# Designing a minibinder against a universal stress protein

A binder at this site has to cover greasy side chains spread across helices, strands and loops, while accommodating the charges and exposed backbone groups around them. The target is a universal stress protein from Mucilaginibacter sp., and the binder is a 64-residue chain with two helices joined by a long loop.

Target sequence: MKTYKMLIAVAGGPDAENVALKGLLFGRPIQAEITLISIVKPILDVSDDGATSKEITAELRLTYEKSLQELTEKTFKDYPVKTFVAEGKPYSMILKIANDLAADVIVLGIHCKVEKLQFSTHDDFDELIKECKIPLILVPTIST

Starting binder: MRTRPPLTDEQLDALVAAYEQIKRENGYPPIGLRDRESGELKTDDLTPAEAKEVFREMFAARNQ

Computed backbone of the complex, before any changes:
């Protein structure tokens, strides 16, 4: 039968496991089909030939692939999940992938200011909010 | 046209339970929720009843 599709986007670093776990807490009760992604932002400020930039980006991609594999084995133990690493501007690429997958919900981590119960945005988040018609679950992250 | 069953009250209650669990573990800020219809990002601390209605709208069956 038709299943709900959940896209979870995580970045590298200590918050990834928390965001993925929180996404699973919502996905499991509805038996969602979960896709777990990370977005590699290409190094665009490097003033060198394209080979060096491609090598740095490829190394980052491998790092994220290993991180996603570890999440699959730990956080998603006993829950099937598809993993995917993409390159591009983070929020724009998340929206593109969500639309391509026909995701029903997107789970994102977002940094929160401790002083107030308000999320702070980064980069192209405002464009995501304007263009995205897919429901969002925003997981607060308070690590640096 | 894609079809999927609407969430049951039991599934909605489980989503609310997850929301409440995260609030207890983190203290604050709560999970931010945005449904498709309003586009409004809900970042305030929602009551269980309010969260249930947000989840219902997020997963409501649609002609699509």
């Amino acid at each position: 039968m038709k299943t709900y599709k959940m896209l979870i986007a995580v970045a590298g670093g200590p918050d990834a496991e928390n965001v993925a776990l929180k996404g699973l807490l919502f996905g499991r009760p509805i038996q969602a089909e979960i896709t777990l992604i990370s977005i590699v932002k290409p190094i665009l400020d490097v003033s060198d030939d394209g080979a060096t930039s491609k090598e740095i980006t490829a190394e980052l991609r491998l790092t994220y692939e290993k991180s996603l594999q570890e999440l699959t084995e730990k956080t998603f133990k006993d829950y099937p999940v598809k993993t995917f690493v993409a390159e591009g501007k983070p929020y724009s690429m998340i929206l593109k992938i969500a639309n391509d997958l026909a995701a029903d919900v997107i789970v994102l981590g977002i940094h929160c200011k401790v002083e107030k119960l308000q999320f702070s945005t980064h980069d192209d988040f405002d464009e995501l909010i304007k263009e995205c018609k897919i429901p969002l679950i925003l997981v607060p992250t308070i690590s640096t | 046209m894609r079809t999927r069953p609407p969430l049951t009250d039991e599934q909605l209650d489980a989503l609310v339970a997850a929301y409440e669990q995260i609030k207890r573990e983190n203290g604050y800020p709560p999970i931010g929720l945005r449904d498709r219809e309003s586009g409004e990002l809900k970042t305030d601390d929602l009551t269980p009843a309010e969260a249930k209605e947000v989840f219902r709208e997020m997963f409501a069956a649609r002609n699509q």

All structures here are computed, so every effect on binding is a prediction, not a measurement. Each variant is made from the parent, meaning the best design so far. Target residues are identified as such, and all others belong to the binder.

1. Gln21His with Pro29Glu scores about level with the parent, so neither change is kept. Pro29, in the long loop, rests against target Cys112, Leu117, Pro140 and Ile142, whereas glutamate only grazes the cysteine. Position 21 in the first helix brushes target Leu25 either way. Asn26 gains a hydrogen bond to target Lys22 and contact with target Pro140, which may offset the lost packing.

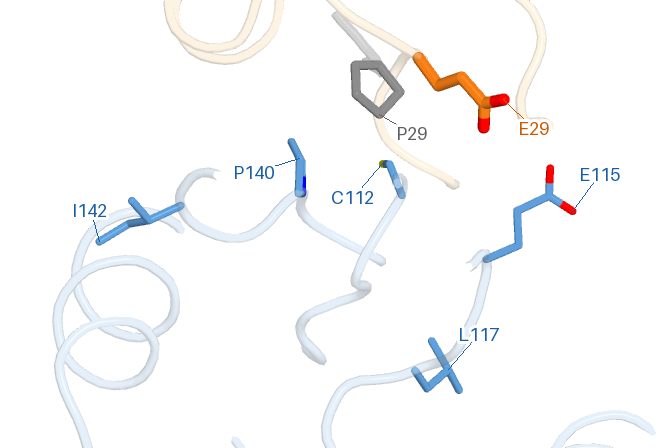
Pro29Glu, with the old side chain in gray, the new one in orange, and target Cys112, Glu115, Leu117, Pro140 and Ile142 in blue. Only one of the repeated predictions is pictured each time, with dashes for its possible hydrogen bonds; the text follows the consensus of the predictions, so the two can differ.

2. Leu15His and Glu25Trp, both in the first helix, are predicted to weaken binding. Histidine keeps leucine's contacts with target Phe26 and Ile30, but brings a polar ring to a greasy patch. Tryptophan lies across target Leu21, Lys22 and Leu25, giving up glutamate's salt bridge to that lysine. Either trade could be responsible.

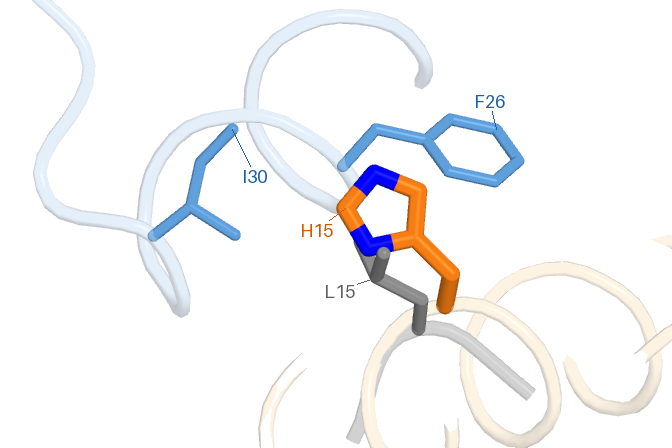
Leu15His beside target Phe26 and Ile30.

3. Ile22Val with Lys42Pro is predicted to bind better and becomes the parent. In the first helix, the smaller valine still meets target Lys22 and Phe26 but no longer reaches target Leu25. The binder shifts, gaining hydrogen bonds from Gln11 to the backbone of target Pro29 and from Asn26 to target Asn18, while its own Pro29 loses packing. Position 42 has no lasting target contact before or after, though proline may stiffen the loop. The two effects cannot be separated.

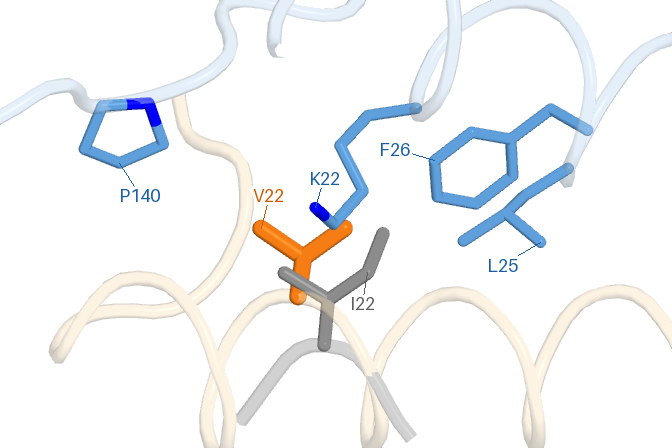
Ile22Val among target Lys22, Leu25, Phe26 and Pro140.

4. Predicted affinity is lower with Leu15Ala and Phe55Tyr. Leucine spans target Phe26 and Ile30, while alanine hardly reaches the phenylalanine. In the second helix, position 55 meets target Phe26 with either ring. Lost hydrophobic cover at position 15 is a plausible cause, although tyrosine's hydroxyl could also carry a cost.

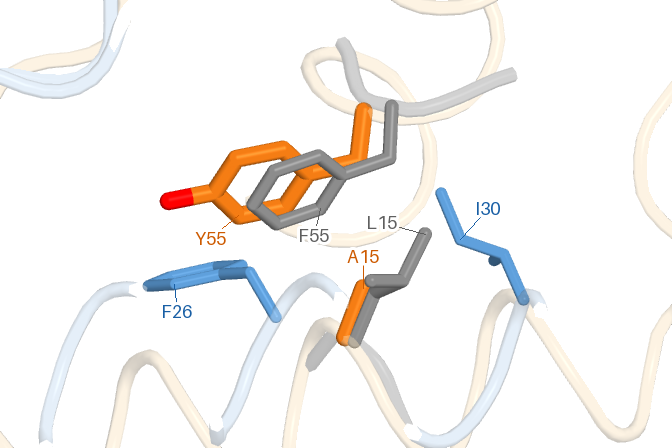
Leu15Ala and Phe55Tyr with target Phe26 and Ile30.

5. Pro29Arg with Glu40Asp scores below the parent. Pro29 now only skims target Pro140, and arginine adds merely glancing contacts with target Cys112, Thr141 and Ser143. Either acid at loop position 40 just brushes target Ile129. Hydrogen bonds from Gln11 and Asn26 disappear as others form along the loop, suggesting an unfavorable rearrangement.

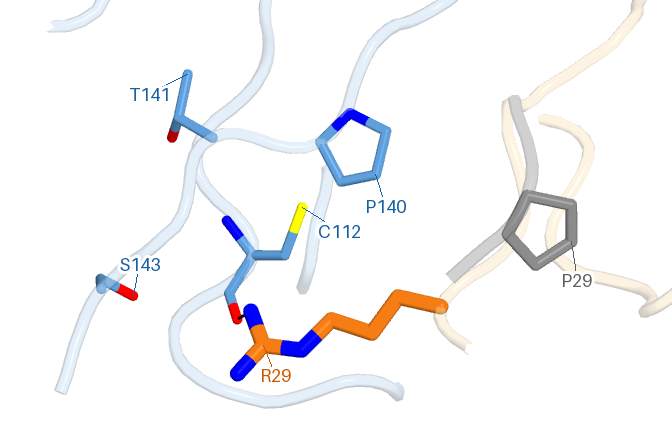
Pro29Arg near target Cys112, Pro140, Thr141 and Ser143, with the old binder laid onto the new pose.

6. The variant carrying Pro30Ala and Phe59Trp is predicted to bind worse. Pro30 sits against target Phe26 and Ile137, whereas alanine moves to target Leu138 and forms a backbone hydrogen bond there. Nearby, Tyr28 loses target Leu117, Phe119 and Pro140. In the second helix, tryptophan keeps the contacts with target Tyr4 and Ile30 and adds target Val105, so the rearranged loop looks the likelier cause.

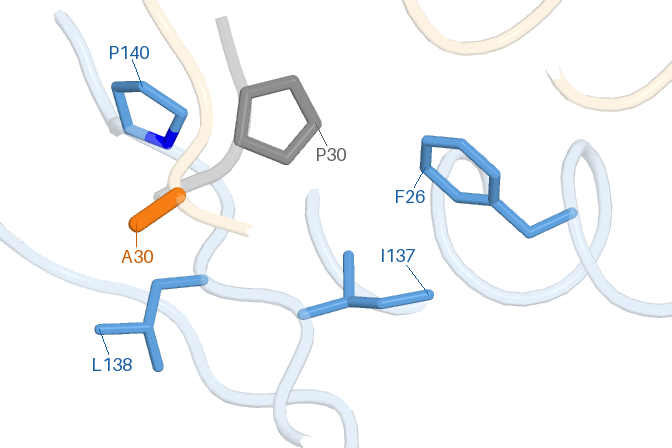
Pro30Ala with target Phe26, Ile137, Leu138 and Pro140.

7. Thr3Val and Arg4Val, in the N-terminal tail, leave predicted affinity essentially unchanged, and the parent stays. Val4 still touches target Lys2 and Tyr4, but lacks arginine's salt bridge to target Asp104 and hydrogen bond to the backbone of target Thr3. Val3 adds only a faint contact with target Lys2. The salt bridge thus seems dispensable in this pairing, perhaps because water competes for such charges.

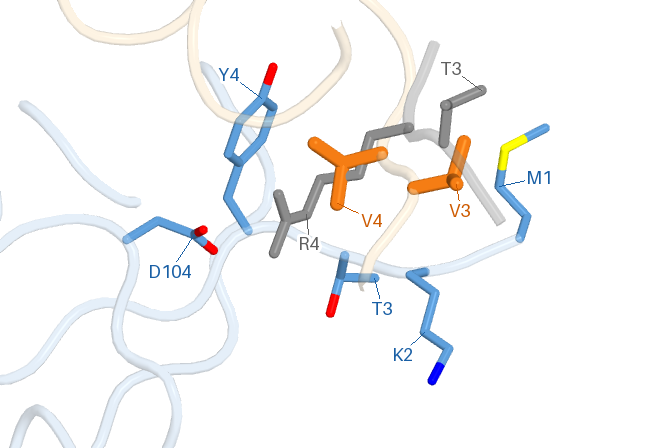
Arg4Val and Thr3Val near target Lys2, Thr3, Tyr4 and Asp104.

8. Together, Leu41Glu and Phe59Met are predicted to weaken binding. Leu41 in the long loop lies against target Phe125 and Leu138, but glutamate finds no stable partner. Methionine keeps target Tyr4 and loses target Ile30. Both changes remove hydrophobic contact, so both may contribute.

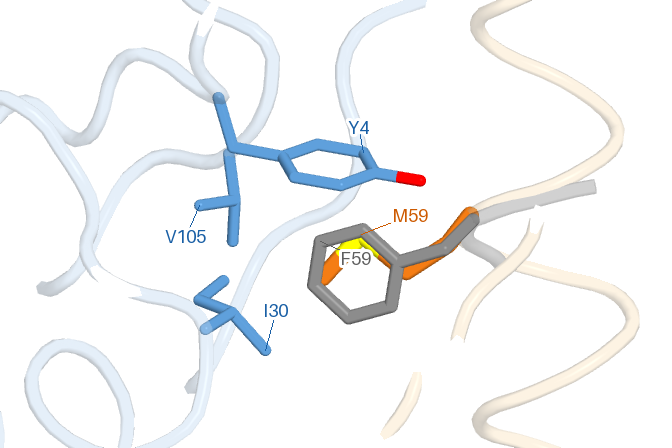
Phe59Met beside target Tyr4, Ile30 and Val105.

9. Asn26Asp with Leu41Trp scores below the parent. At the end of the first helix, Asn26 hydrogen-bonds to target Asn18, Lys22 and the backbone of Pro140. Aspartate keeps the first bond and forms a salt bridge with the lysine, but loses the backbone bond, probably because it lacks an amide donor. Tryptophan, meanwhile, exchanges target Phe125 for target Ile110, so its bulk could matter too.

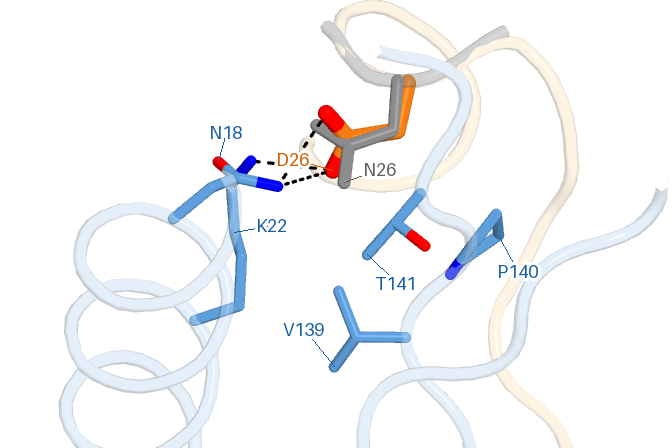
Asn26Asp with target Asn18, Lys22 and Pro140.

10. With Arg4Glu and Leu33Met, predicted affinity is lower. Glutamate retains only a light touch on target Lys2, giving up the contacts with target Thr3, Tyr4 and Asp104. Since valine was tolerated without the salt bridge, charge repulsion or lost packing is a better explanation than the missing bridge alone. Loop position 33 also moves from target Ile137 to target Leu136, which may add to the cost.

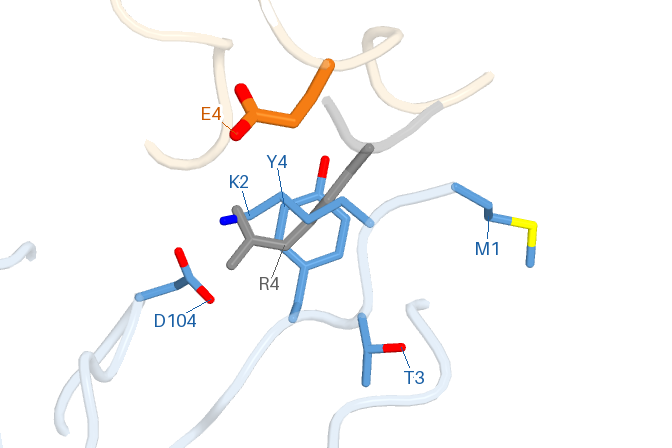
Arg4Glu near target Lys2, Thr3, Tyr4 and Asp104.

11. Pro29Leu plus Leu33His is predicted to bind worse. Leu29 reaches target Phe26 and Val139, where proline made little contact at all. His33 leaves target Ile137 for target Pro135 and a hydrogen bond to the backbone of target Lys133. Gln11, Glu25 and Tyr28 each lose an existing interaction, so the new contacts may come at the expense of the overall fit.

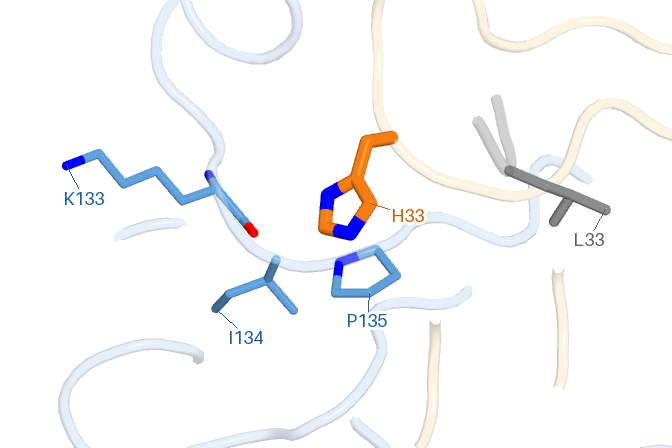
Leu33His by target Lys133, Ile134 and Pro135, with the old binder laid onto the new pose.

12. Leu7Tyr and Gly32Val lower the predicted affinity. In the tail, tyrosine contacts target Tyr4 and Ile30 just as leucine does, but Arg4 loses packing against target Lys2 and Thr3. Position 32 stays in marginal contact with the target strand, while Pro30 loses target Ile137. The larger ring may displace the tail, or valine may restrict a loop shape that glycine allows.

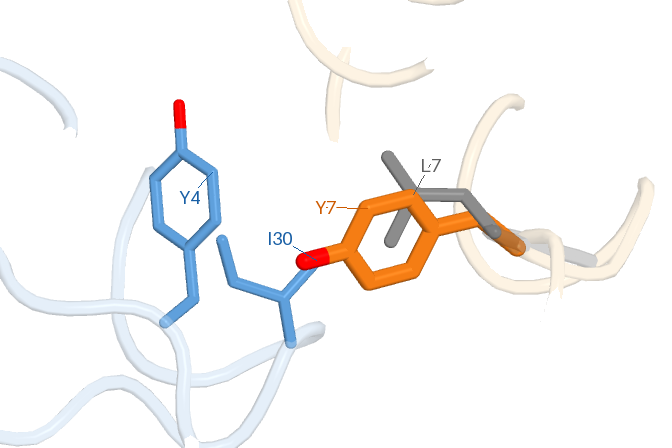
Leu7Tyr beside target Tyr4 and Ile30.

13. Pro30Leu with Met58Val scores below the parent. Like alanine before it, Leu30 leaves target Phe26 and Ile137 and bonds to the backbone of target Leu138, and Tyr28 again loses target Phe119. Position 58 in the second helix keeps its contact with target Pro135. A similar rearrangement with both a small and a large replacement suggests that proline's ring helps set the loop's path.

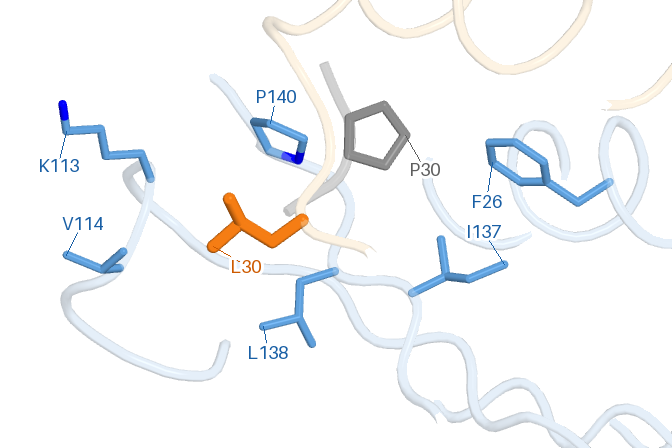
Pro30Leu with target Phe26, Ile137, Leu138 and Pro140.

14. Combining Leu7Tyr with Tyr28Gln is predicted to weaken binding. Tyr28 covers target Leu117, Phe119 and Pro140, whereas glutamine meets only target Cys112 and Pro140, and presumably suits this greasy surface less well. Tyr7 keeps target Ile30 but loses target Tyr4, and Arg4 again sheds contacts, so the tail may share the blame.

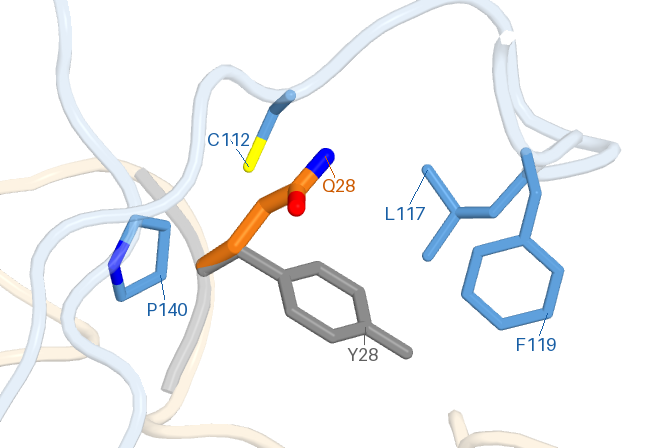
Tyr28Gln among target Cys112, Leu117, Phe119 and Pro140.

15. Leu15Asn with Val22Pro scores far below the parent. The original residues both lie against target Phe26, with Leu15 also reaching target Ile30 and Val22 target Lys22. The variant cannot be placed reliably on the target, so its contacts offer no explanation. On general grounds, asparagine is a poor partner for a hydrophobic patch, and proline is likely to disrupt the first helix.

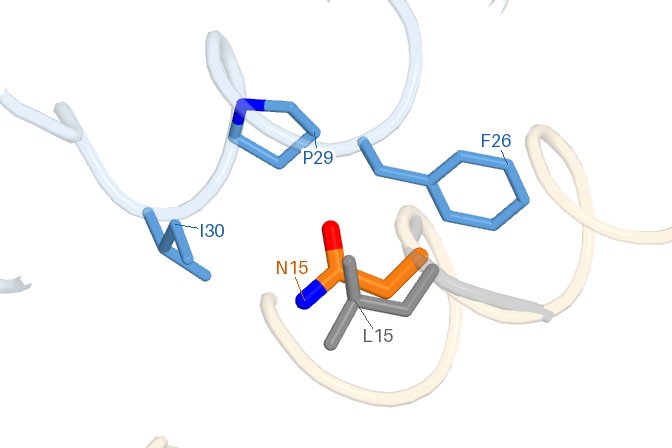
Leu15Asn near target Phe26, Pro29 and Ile30, with the variant laid onto the earlier design's pose.

16. Arg4Lys and Asp45Pro are predicted to strengthen binding, and this variant becomes the parent. Lysine preserves the salt bridge to target Asp104 and the bond to the backbone of target Thr3, and now also nestles against the aspartate. Met58 gains target Ile137, and Phe59 gains target Val105 and a hydrogen bond from its backbone to target Tyr4, although Arg62 loses its own bridge to target Asp104. Position 45 has no persistent target contact in either form, so any benefit from proline is probably indirect. Neither change can be credited alone.

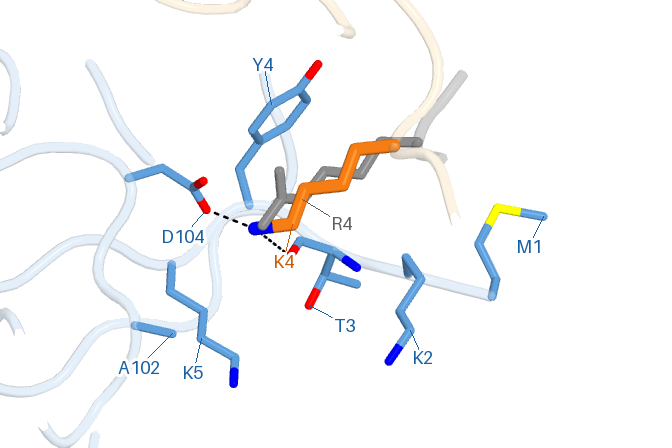
Arg4Lys near target Lys2, Thr3, Tyr4 and Asp104.

17. Pro30Ala with Leu33Asn is predicted to bind worse than this new parent. Ala30 again trades target Phe26 and Ile137 for a backbone bond to target Leu138, which pairs with Ile31 in the parent. Asn33 leaves target Ile137 for target Pro135, and Tyr28 loses target Leu117 and Phe119. The loop appears to slip along the target strand, sacrificing hydrophobic contacts as it goes.

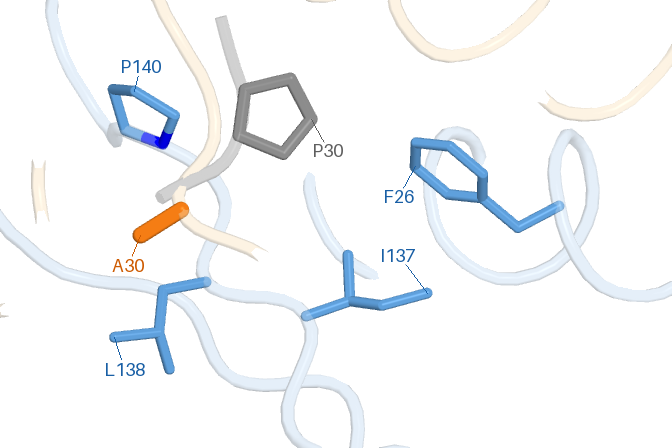
Pro30Ala beside target Phe26, Ile137, Leu138 and Pro140.

18. Leu33Asn with Arg34Pro scores below the parent. Asparagine gives up target Ile137 and only skirts target Lys133 and Pro135. Proline meets target Ile129, Cys132 and Leu136, where arginine had no consistent contact. However, Pro30 now bonds to the backbone of target Leu138, and Gln11, Glu25 and Tyr28 lose contacts, suggesting that the loop can slip even with Pro30 in place.

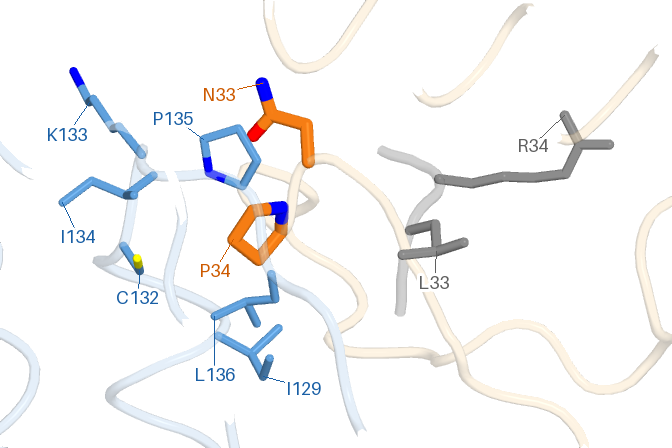
Arg34Pro and Leu33Asn by target Ile129, Cys132, Lys133, Pro135 and Leu136, with the old binder laid onto the new pose.

The best design overall is variant 16, which carries Arg4Lys, Ile22Val, Lys42Pro and Asp45Pro. It is predicted to bind better than the starting design, and its interface is modeled with confidence.

Final binder: MRTKPPLTDEQLDALVAAYEQVKRENGYPPIGLRDRESGELPTDPLTPAEAKEVFREMFAARNQ

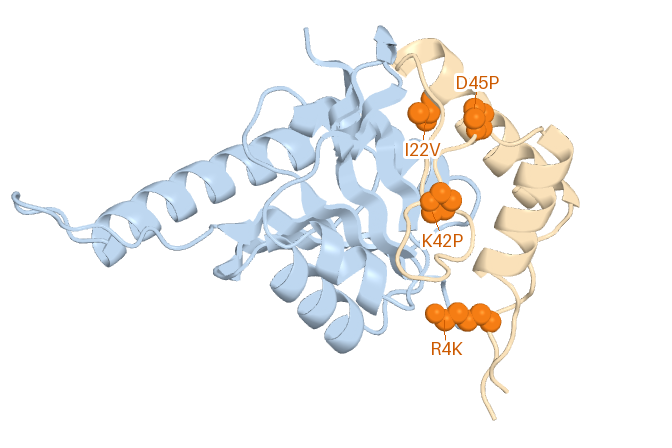
The final complex, with the target in pale blue, the binder in pale orange and the side chains that differ from the start as orange spheres.

Because the changes came in pairs, lessons about single positions are inferences. The predictions chiefly favor well-fitted hydrophobic cover. Leu7, Leu15, Val22, Phe55 and Phe59 occupy the patch formed by target Tyr4, Phe26 and Ile30. In the long loop, aromatic Tyr28 covers target Leu117 and Phe119, while nonpolar Pro30, Ile31, Leu33 and Leu41 follow the strand at target Ile137 and Leu138. Around these, the favored design has lysine at position 4 facing target Asp104, glutamate at 25 facing target Lys22, and an amide at 26 that can bond to the target backbone. It keeps glycine at 32 and has prolines at 42 and 45, away from direct contact.

The predictions argue against small or polar replacements for the hydrophobic residues, extra bulk at positions 7 and 41, an acid at position 4, and proline within the first helix. They also favor leaving the loop's alignment on the target strand intact, since new hydrogen bonds there repeatedly come with lost packing and lower predicted affinity.